Client: The target is a PqqD family protein from Streptomyces: MFYRISEDLVWIAEEGEVRMYDAASGEFRTLNSTAAEVWPLLAEGATTEAICTEMARRYAPEDPDWGAQVAQDVRTFLAGLAEEGIVTEEEQSVAAEGAS

The starting antibody Fv, numbered sequentially along each chain, is: VH: DVQLQESGPSLVKPSQTLSLTCSVTGDLIPHYDASWIRKFPGNRLEYMGYVSIFGRGLYNPSLKSRISITRDTSKNQYYLDLNSVTTEDTATYYCANNFMAYWGQGTLVTVSA VL: DIVLTQSPATLSVTPGNSVSLSCRASQSVRDKLHWYQQKSHESPRLLIKAASTLLSGIPSRFSGSGSGTDFTLSINSVETEDFGMYFCQQHVDTPSTFGGGTKLEIK

Computed backbone of the complex, before any changes:
């Protein structure tokens, strides 16, 4: 499973922030701090599991139970983006898309 | 080493908002989560909720309408706001982080007219 | 809410003897059961996570066992520094909940 960015979203990732404009809604949003770390992984086509693993490695490298909590928080964050229409959940990874 | 310290009023009147601050110092600053736990008279512990590494508050449903847990990562501080308190909210309040491996000393808050 | 029932409520023991403290959950918490110690005038201290994993710095006389609904904290050869309150906590389901505690006191 992975999340694909909405075709109506224009975004720029710079210096720990992701600034976004959703052409469908006309709204601006900004991701910062930890949320801005997730976005590049998602934009490169990483699977949900790969994103969870990497974030757990960053924030809970030596504690599997803490890592599981981090992973759950990542999933909740991504689901929230999907509810807002920023991303759409899909059934298989398209790893080649992140390379371009 | 990590140190957590709760601060705020020790006496709050019924119907007011209880506001507490948890200040974190030491080498574990990169951990951006915090939980709030309270201990009632009679040694009952209640998990109140936490703020995630993404800044999202996740709350005990019994408190959901009254509670807010937030953070300011630039100050290494975490905040608890509990609205509309009653005498039943009298307790010792603790903050904790790193999946509750590190706890503050606790602060007693009495709710009394 | 998952209810955790600790027994006994108070346990009197002579230093040097061994004890076991019980925690029973109202439904399965798998192995996501944690044990805390709270001595007088101190904050809770995490002793054991995930039923049986002893934290670094905790004396080896402490051990935990169980899974599902029935859990035990054991202290071999109780020392005077061990007296105080012991709490179990589940963190498998929201809200996380604590047991009512067992007071370990000198006999």

Consultant: All structures and binding effects here are computed rather than measured, so they may be mistaken.

Client: Does heavy S52T with heavy R56I improve binding, or is it a liability?

Consultant: It improves predicted binding. The starting antibody has no reliable placement on the target, whereas this mutant settles with heavy T52 against target D73 and heavy I56 against target F77. Branched side chains in CDR-H2 may suit this helical surface, though I can't separate their contributions. This mutant becomes the incumbent, the design to beat.

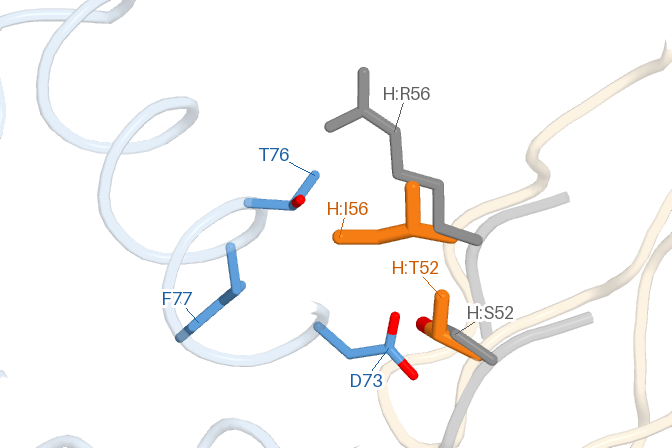
Heavy S52T and R56I beside target D73, T76 and F77, with old side chains gray, new ones orange and target residues blue. The close-ups each come from a single predicted structure, whose polar contacts are dashed; a bond that most other predictions lack is treated as absent in the text.

Client: How would heavy F54Y change the binder's engagement with the target?

Consultant: It greatly weakens predicted engagement. In the incumbent, heavy F54 nestles among target T34, A35, V38, M55, D73, V74 and F77. With tyrosine, no convincing pose emerges. That largely nonpolar pocket probably has trouble accommodating the added hydroxyl.

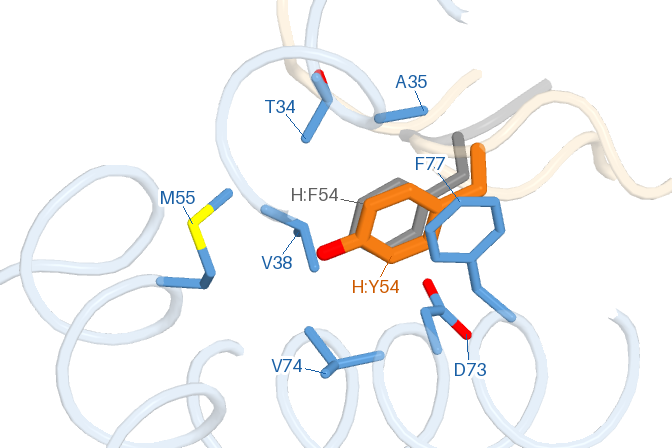
Heavy F54Y among target T34, A35, V38, M55, D73, V74 and F77.

Client: What consequence do heavy I53T and F99Q have for binding?

Consultant: Predicted binding becomes weaker. Heavy I53 makes a backbone hydrogen bond to target T34 and rests against T34, Y59 and V70, while heavy F99, in CDR-H3, lies against target D65 and W66. The mutant's placement is uncertain. Both substitutions trade nonpolar surface for polar groups, and either could be responsible.

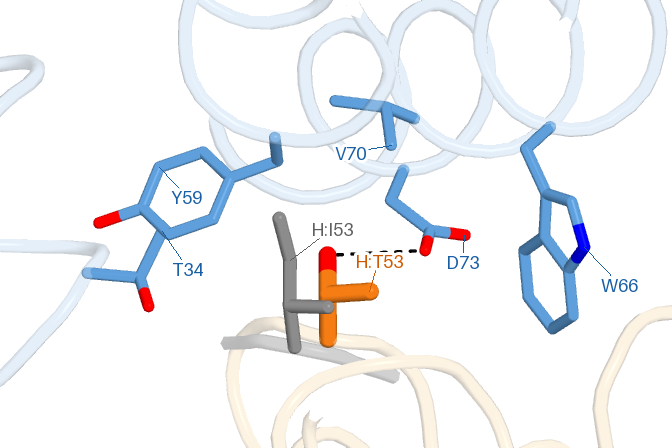
Heavy I53T with target T34, Y59, W66, V70 and D73.

Client: Evaluate the effect of heavy H31S and T52I on affinity.

Consultant: Predicted affinity decreases sharply. The incumbent sets heavy H31, in CDR-H1, against target Y59 and heavy T52 against target D73, but the mutant has no dependable pose. Serine may be too short to reach, or isoleucine a poor neighbour for aspartate.

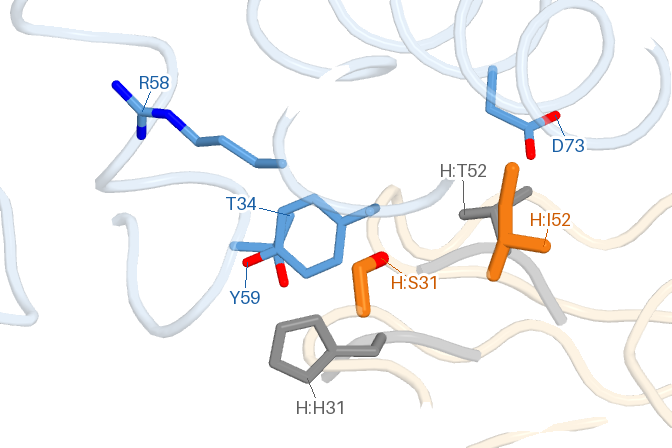
Heavy H31S and T52I, overlaid on the earlier pose, near target T34, R58, Y59 and D73.

Client: Do heavy D33I and F99L improve binding, or are they a liability?

Consultant: They improve predicted binding, and both carry forward. Heavy I33 touches target W66, as the aspartate did, and heavy L99 keeps the phenylalanine's contacts with target D65 and W66. Meanwhile heavy F54 loses target M55, and light K49 loses a salt bridge to target D63. The contacts don't explain the gain, though removing a negative charge near an acidic surface may help.

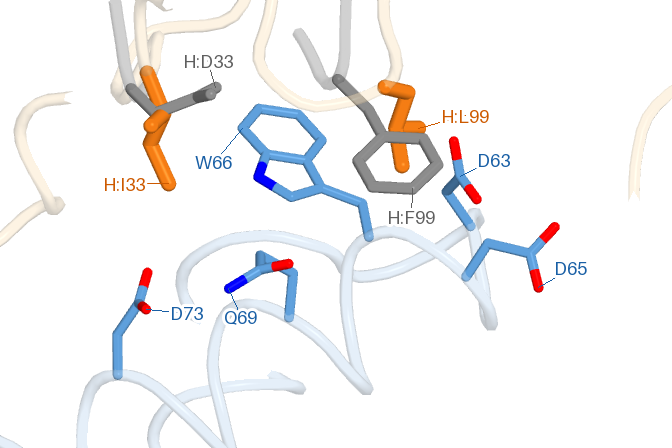
Heavy D33I and F99L near target D63, D65, W66, Q69 and D73.

Client: How would heavy F54G change engagement?

Consultant: Modelled engagement weakens drastically. Glycine has nothing to put in the pocket lined by target T34, A35, V38, V74 and F77, and the pose becomes unreliable. Taken with the tyrosine mutant, this suggests the pocket needs filling, and with something nonpolar.

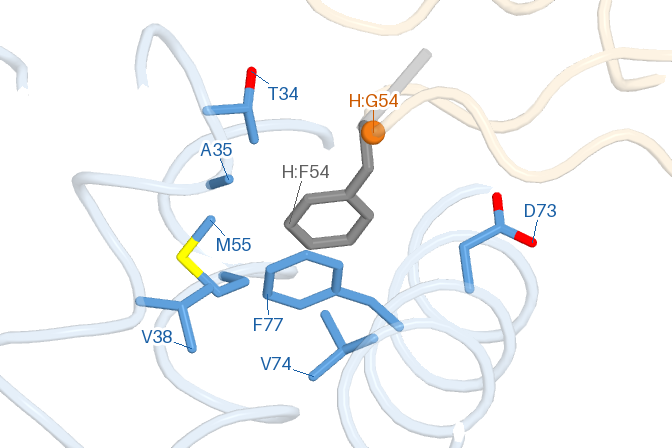
Heavy F54G, overlaid on the earlier pose, among target T34, A35, V38, M55, D73, V74 and F77.

Client: What consequence do heavy I29M, Y32W and L99E have for binding?

Consultant: Binding is predicted to become weaker. Heavy positions 29 and 32 make no consistent contact before or after. At heavy 99, leucine's packing against target D65 and W66 gives way to a glutamate close to target D63. Repulsion is the likeliest explanation, although this mutant doesn't isolate it.

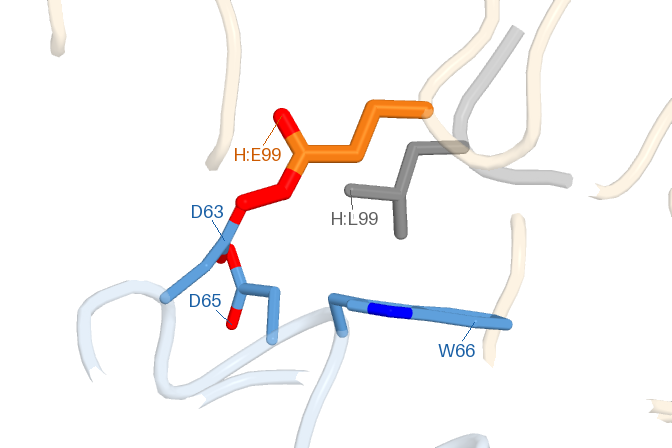
Heavy L99E near target D63, D65 and W66.

Client: Evaluate the effect of heavy I29S, I33N and N98V on affinity.

Consultant: Predicted affinity increases, making this the new incumbent. Heavy 33 exchanges packing on target W66 for a hydrogen bond to target D73, which an uncharged amide can offer without repulsion. Heavy 98 goes from grazing target W66 to grazing Q69, and heavy 29 still has no lasting contact. The hydrogen bond may contribute, but the credit belongs to the set.

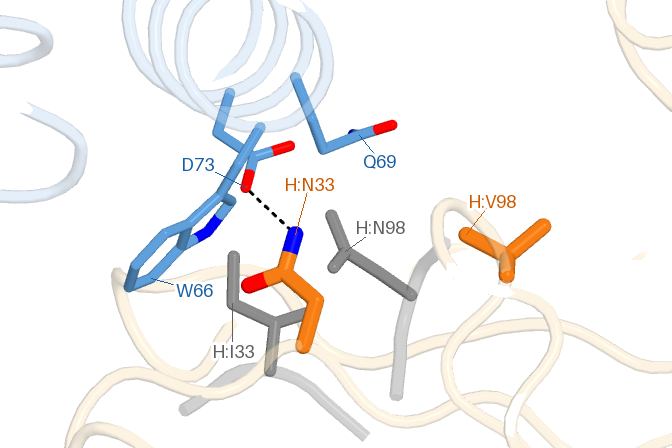
Heavy I33N and N98V near target W66, Q69 and D73.

Client: Does heavy L99D improve binding, or is it a liability?

Consultant: It's a severe liability in the predictions. Leucine's packing on target D65 and W66 disappears, and the aspartate sits close to target D63 and D65. A new contact between heavy Y50 and target Q69 doesn't compensate. This substitution stands alone, strengthening the inference that this acidic patch disfavors negative charge.

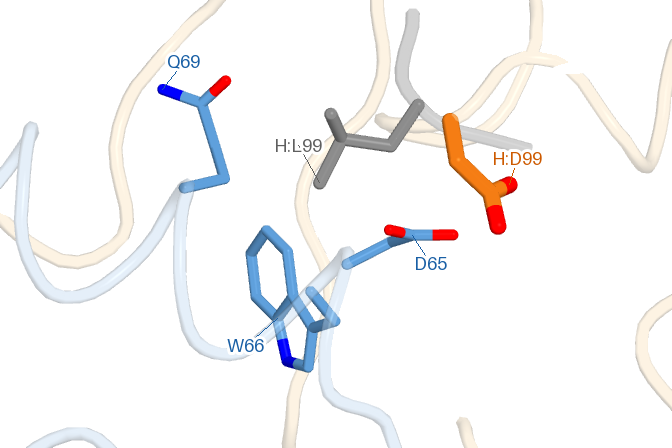
Heavy L99D near target D65, W66 and Q69.

Client: How would heavy H31K change engagement?

Consultant: It strengthens predicted engagement. Histidine rested on target Y59, whereas lysine forms a salt bridge with D63, in a target loop, and lies against W66. Heavy P30 now takes up the contact with target Y59. Lysine seems to suit both partners, offering a positive tip to the acid and a hydrocarbon stem to the ring. It joins the incumbent.

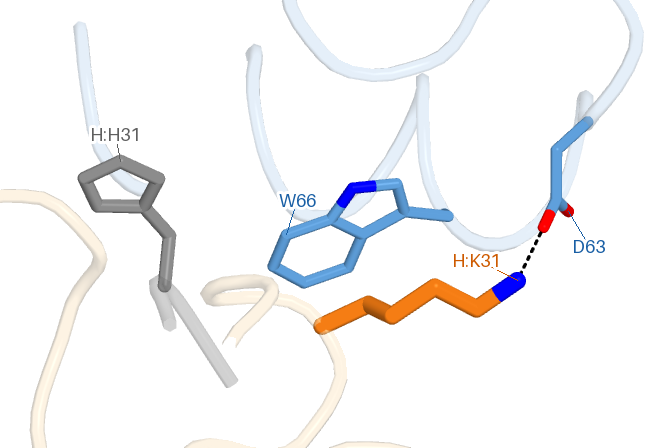
Heavy H31K near target D63 and W66, with the old binder overlaid on the new pose.

Client: What consequence does heavy K31Y have for binding?

Consultant: Computed binding becomes weaker. Tyrosine keeps neither the salt bridge to target D63 nor the packing on W66, and heavy P30 leaves target Y59. Heavy Y32 picks up that tyrosine, and heavy N33 gains contact with target W66 and regains its hydrogen bond to D73, but these apparently don't replace what lysine supplies.

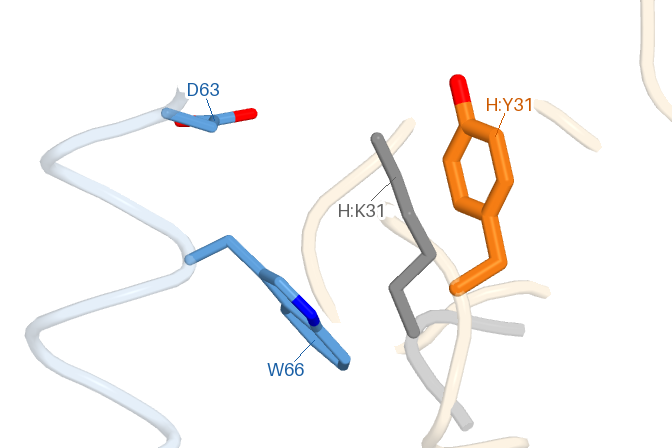
Heavy K31Y near target D63 and W66.

Client: Evaluate the effect of heavy P30I on affinity.

Consultant: Expected affinity decreases. Proline lies against target Y59, while isoleucine finds no steady partner, and neighbouring heavy K31 loses its packing on target W66. Proline's rigid ring may hold CDR-H1 in a shape that serves both contacts.

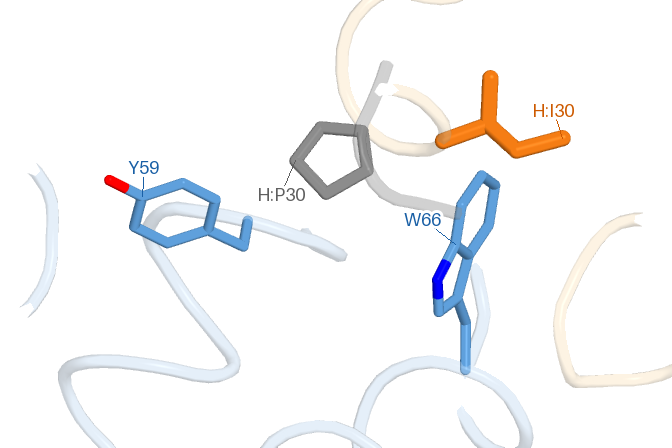
Heavy P30I near target Y59 and W66.

Client: Do heavy Y50N, light K49E and light T94Y improve binding, or are they a liability?

Consultant: Neither; they're roughly neutral in the predictions, and the incumbent stays. Heavy 50 loses its hydrogen bonds to target Q69 and D73. Light 49, in the framework, swaps a salt bridge with target D65 for a like charge nearby. Light 94, in CDR-L3, makes no regular contact either way. The contacts would suggest a loss, so they don't explain this result.

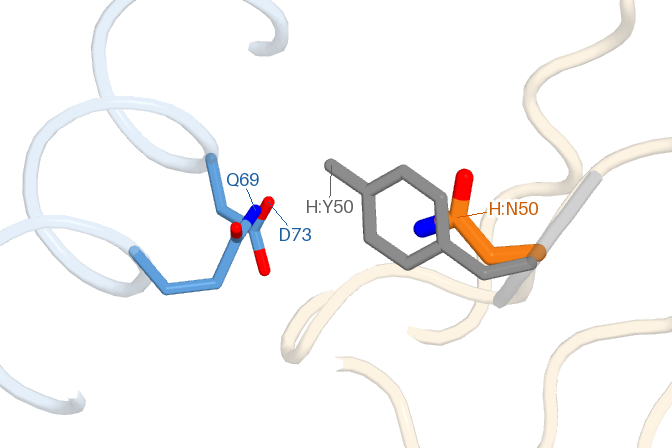
Heavy Y50N near target Q69 and D73.

Client: How would heavy P30F and K31W change engagement?

Consultant: Predicted engagement weakens greatly. Heavy F30 only brushes target Y59, where proline packed. Heavy W31 only brushes target W66, and the salt bridge to D63 is gone. Heavy I53 gains contact with target Y59, to little avail. Larger rings seem a poor substitute for proline's shape and lysine's charge.

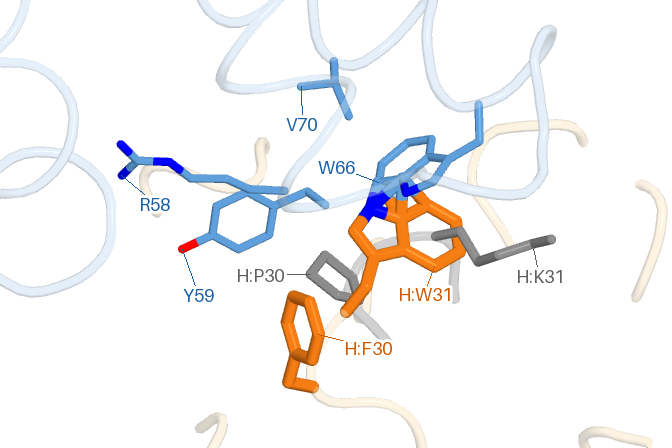
Heavy P30F and K31W near target R58, Y59, W66 and V70, with the old binder overlaid on the new pose.

Client: What consequence do heavy Y50L and I53Y have for binding?

Consultant: Predicted binding becomes much weaker. In the incumbent, heavy Y50 hydrogen-bonds to target Q69 and D73, while heavy I53 bonds through backbone to target T34 and D73 and packs against T34 and W66. The mutant can't be placed with confidence. Since heavy Y50 was replaced earlier with little net effect, I suspect crowding at heavy 53, though leucine could also be at fault.

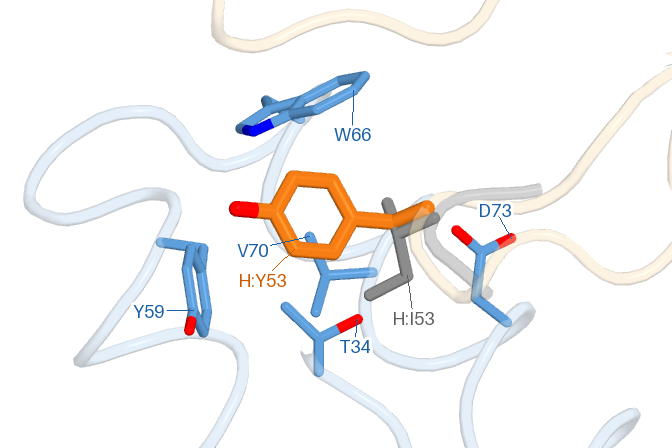
Heavy I53Y with target T34, Y59, W66, V70 and D73.

Client: Evaluate the effect of heavy I53Y and L99A on affinity.

Consultant: Modelled affinity decreases steeply, again with no trustworthy pose. Tyrosine may be too bulky for isoleucine's place between target T34 and W66, and alanine too small to cover target D65 and W66 as leucine does. Heavy I53Y recurs in both poor mutants, but never appears alone.

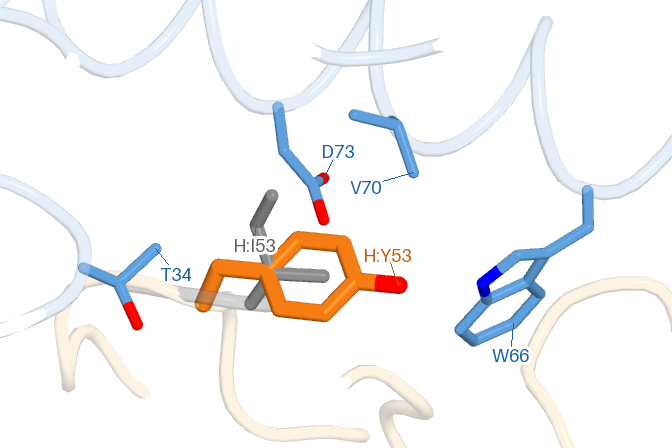
Heavy I53Y with target T34, W66, V70 and D73.

Client: Which design is best overall?

Consultant: The incumbent established by heavy H31K, which also carries heavy I29S, D33N, S52T, R56I, N98V and F99L, with the light chain unchanged. It is predicted to bind far better than the start, with a confidently modelled interface.

Its sequence is: VH: DVQLQESGPSLVKPSQTLSLTCSVTGDLSPKYNASWIRKFPGNRLEYMGYVTIFGIGLYNPSLKSRISITRDTSKNQYYLDLNSVTTEDTATYYCANVLMAYWGQGTLVTVSA VL: DIVLTQSPATLSVTPGNSVSLSCRASQSVRDKLHWYQQKSHESPRLLIKAASTLLSGIPSRFSGSGSGTDFTLSINSVETEDFGMYFCQQHVDTPSTFGGGTKLEIK

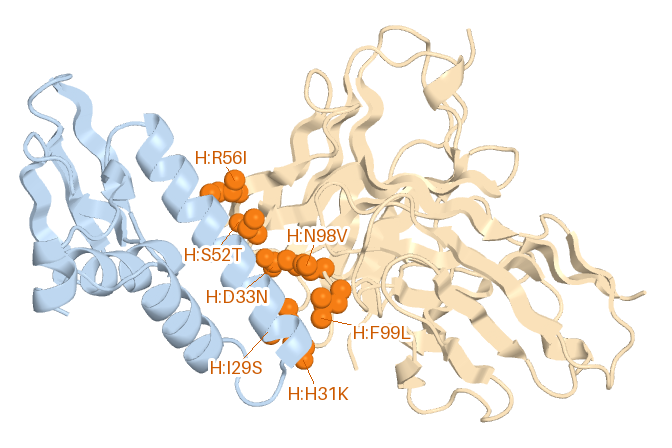
The whole final complex, with the target pale blue, the binder pale orange and side chains that differ from the start as orange spheres.

Client: What does this target want from a binder?

Consultant: The predictions favor phenylalanine at heavy 54, filling the helical pocket around target T34, A35, V38, V74 and F77. Beside it, they favor isoleucine at heavy 53 and threonine at heavy 52, though those are only tested in combinations.

Around target Y59, D63, D65 and W66, they favor proline at heavy 30, positively charged lysine at heavy 31 and a nonpolar residue such as leucine at heavy 99. Heavy L58 on target T76, heavy V98 on W66 and Q69, and light H91 bonding to Q69 add modelled contacts whose individual worth is unknown. The polar contacts of heavy Y50 and light K49 appear more negotiable.

The predictions argue against emptying the pocket or adding a hydroxyl to it, against acids at heavy 99, and against large aromatic replacements at heavy 31 and probably heavy 30 and 53.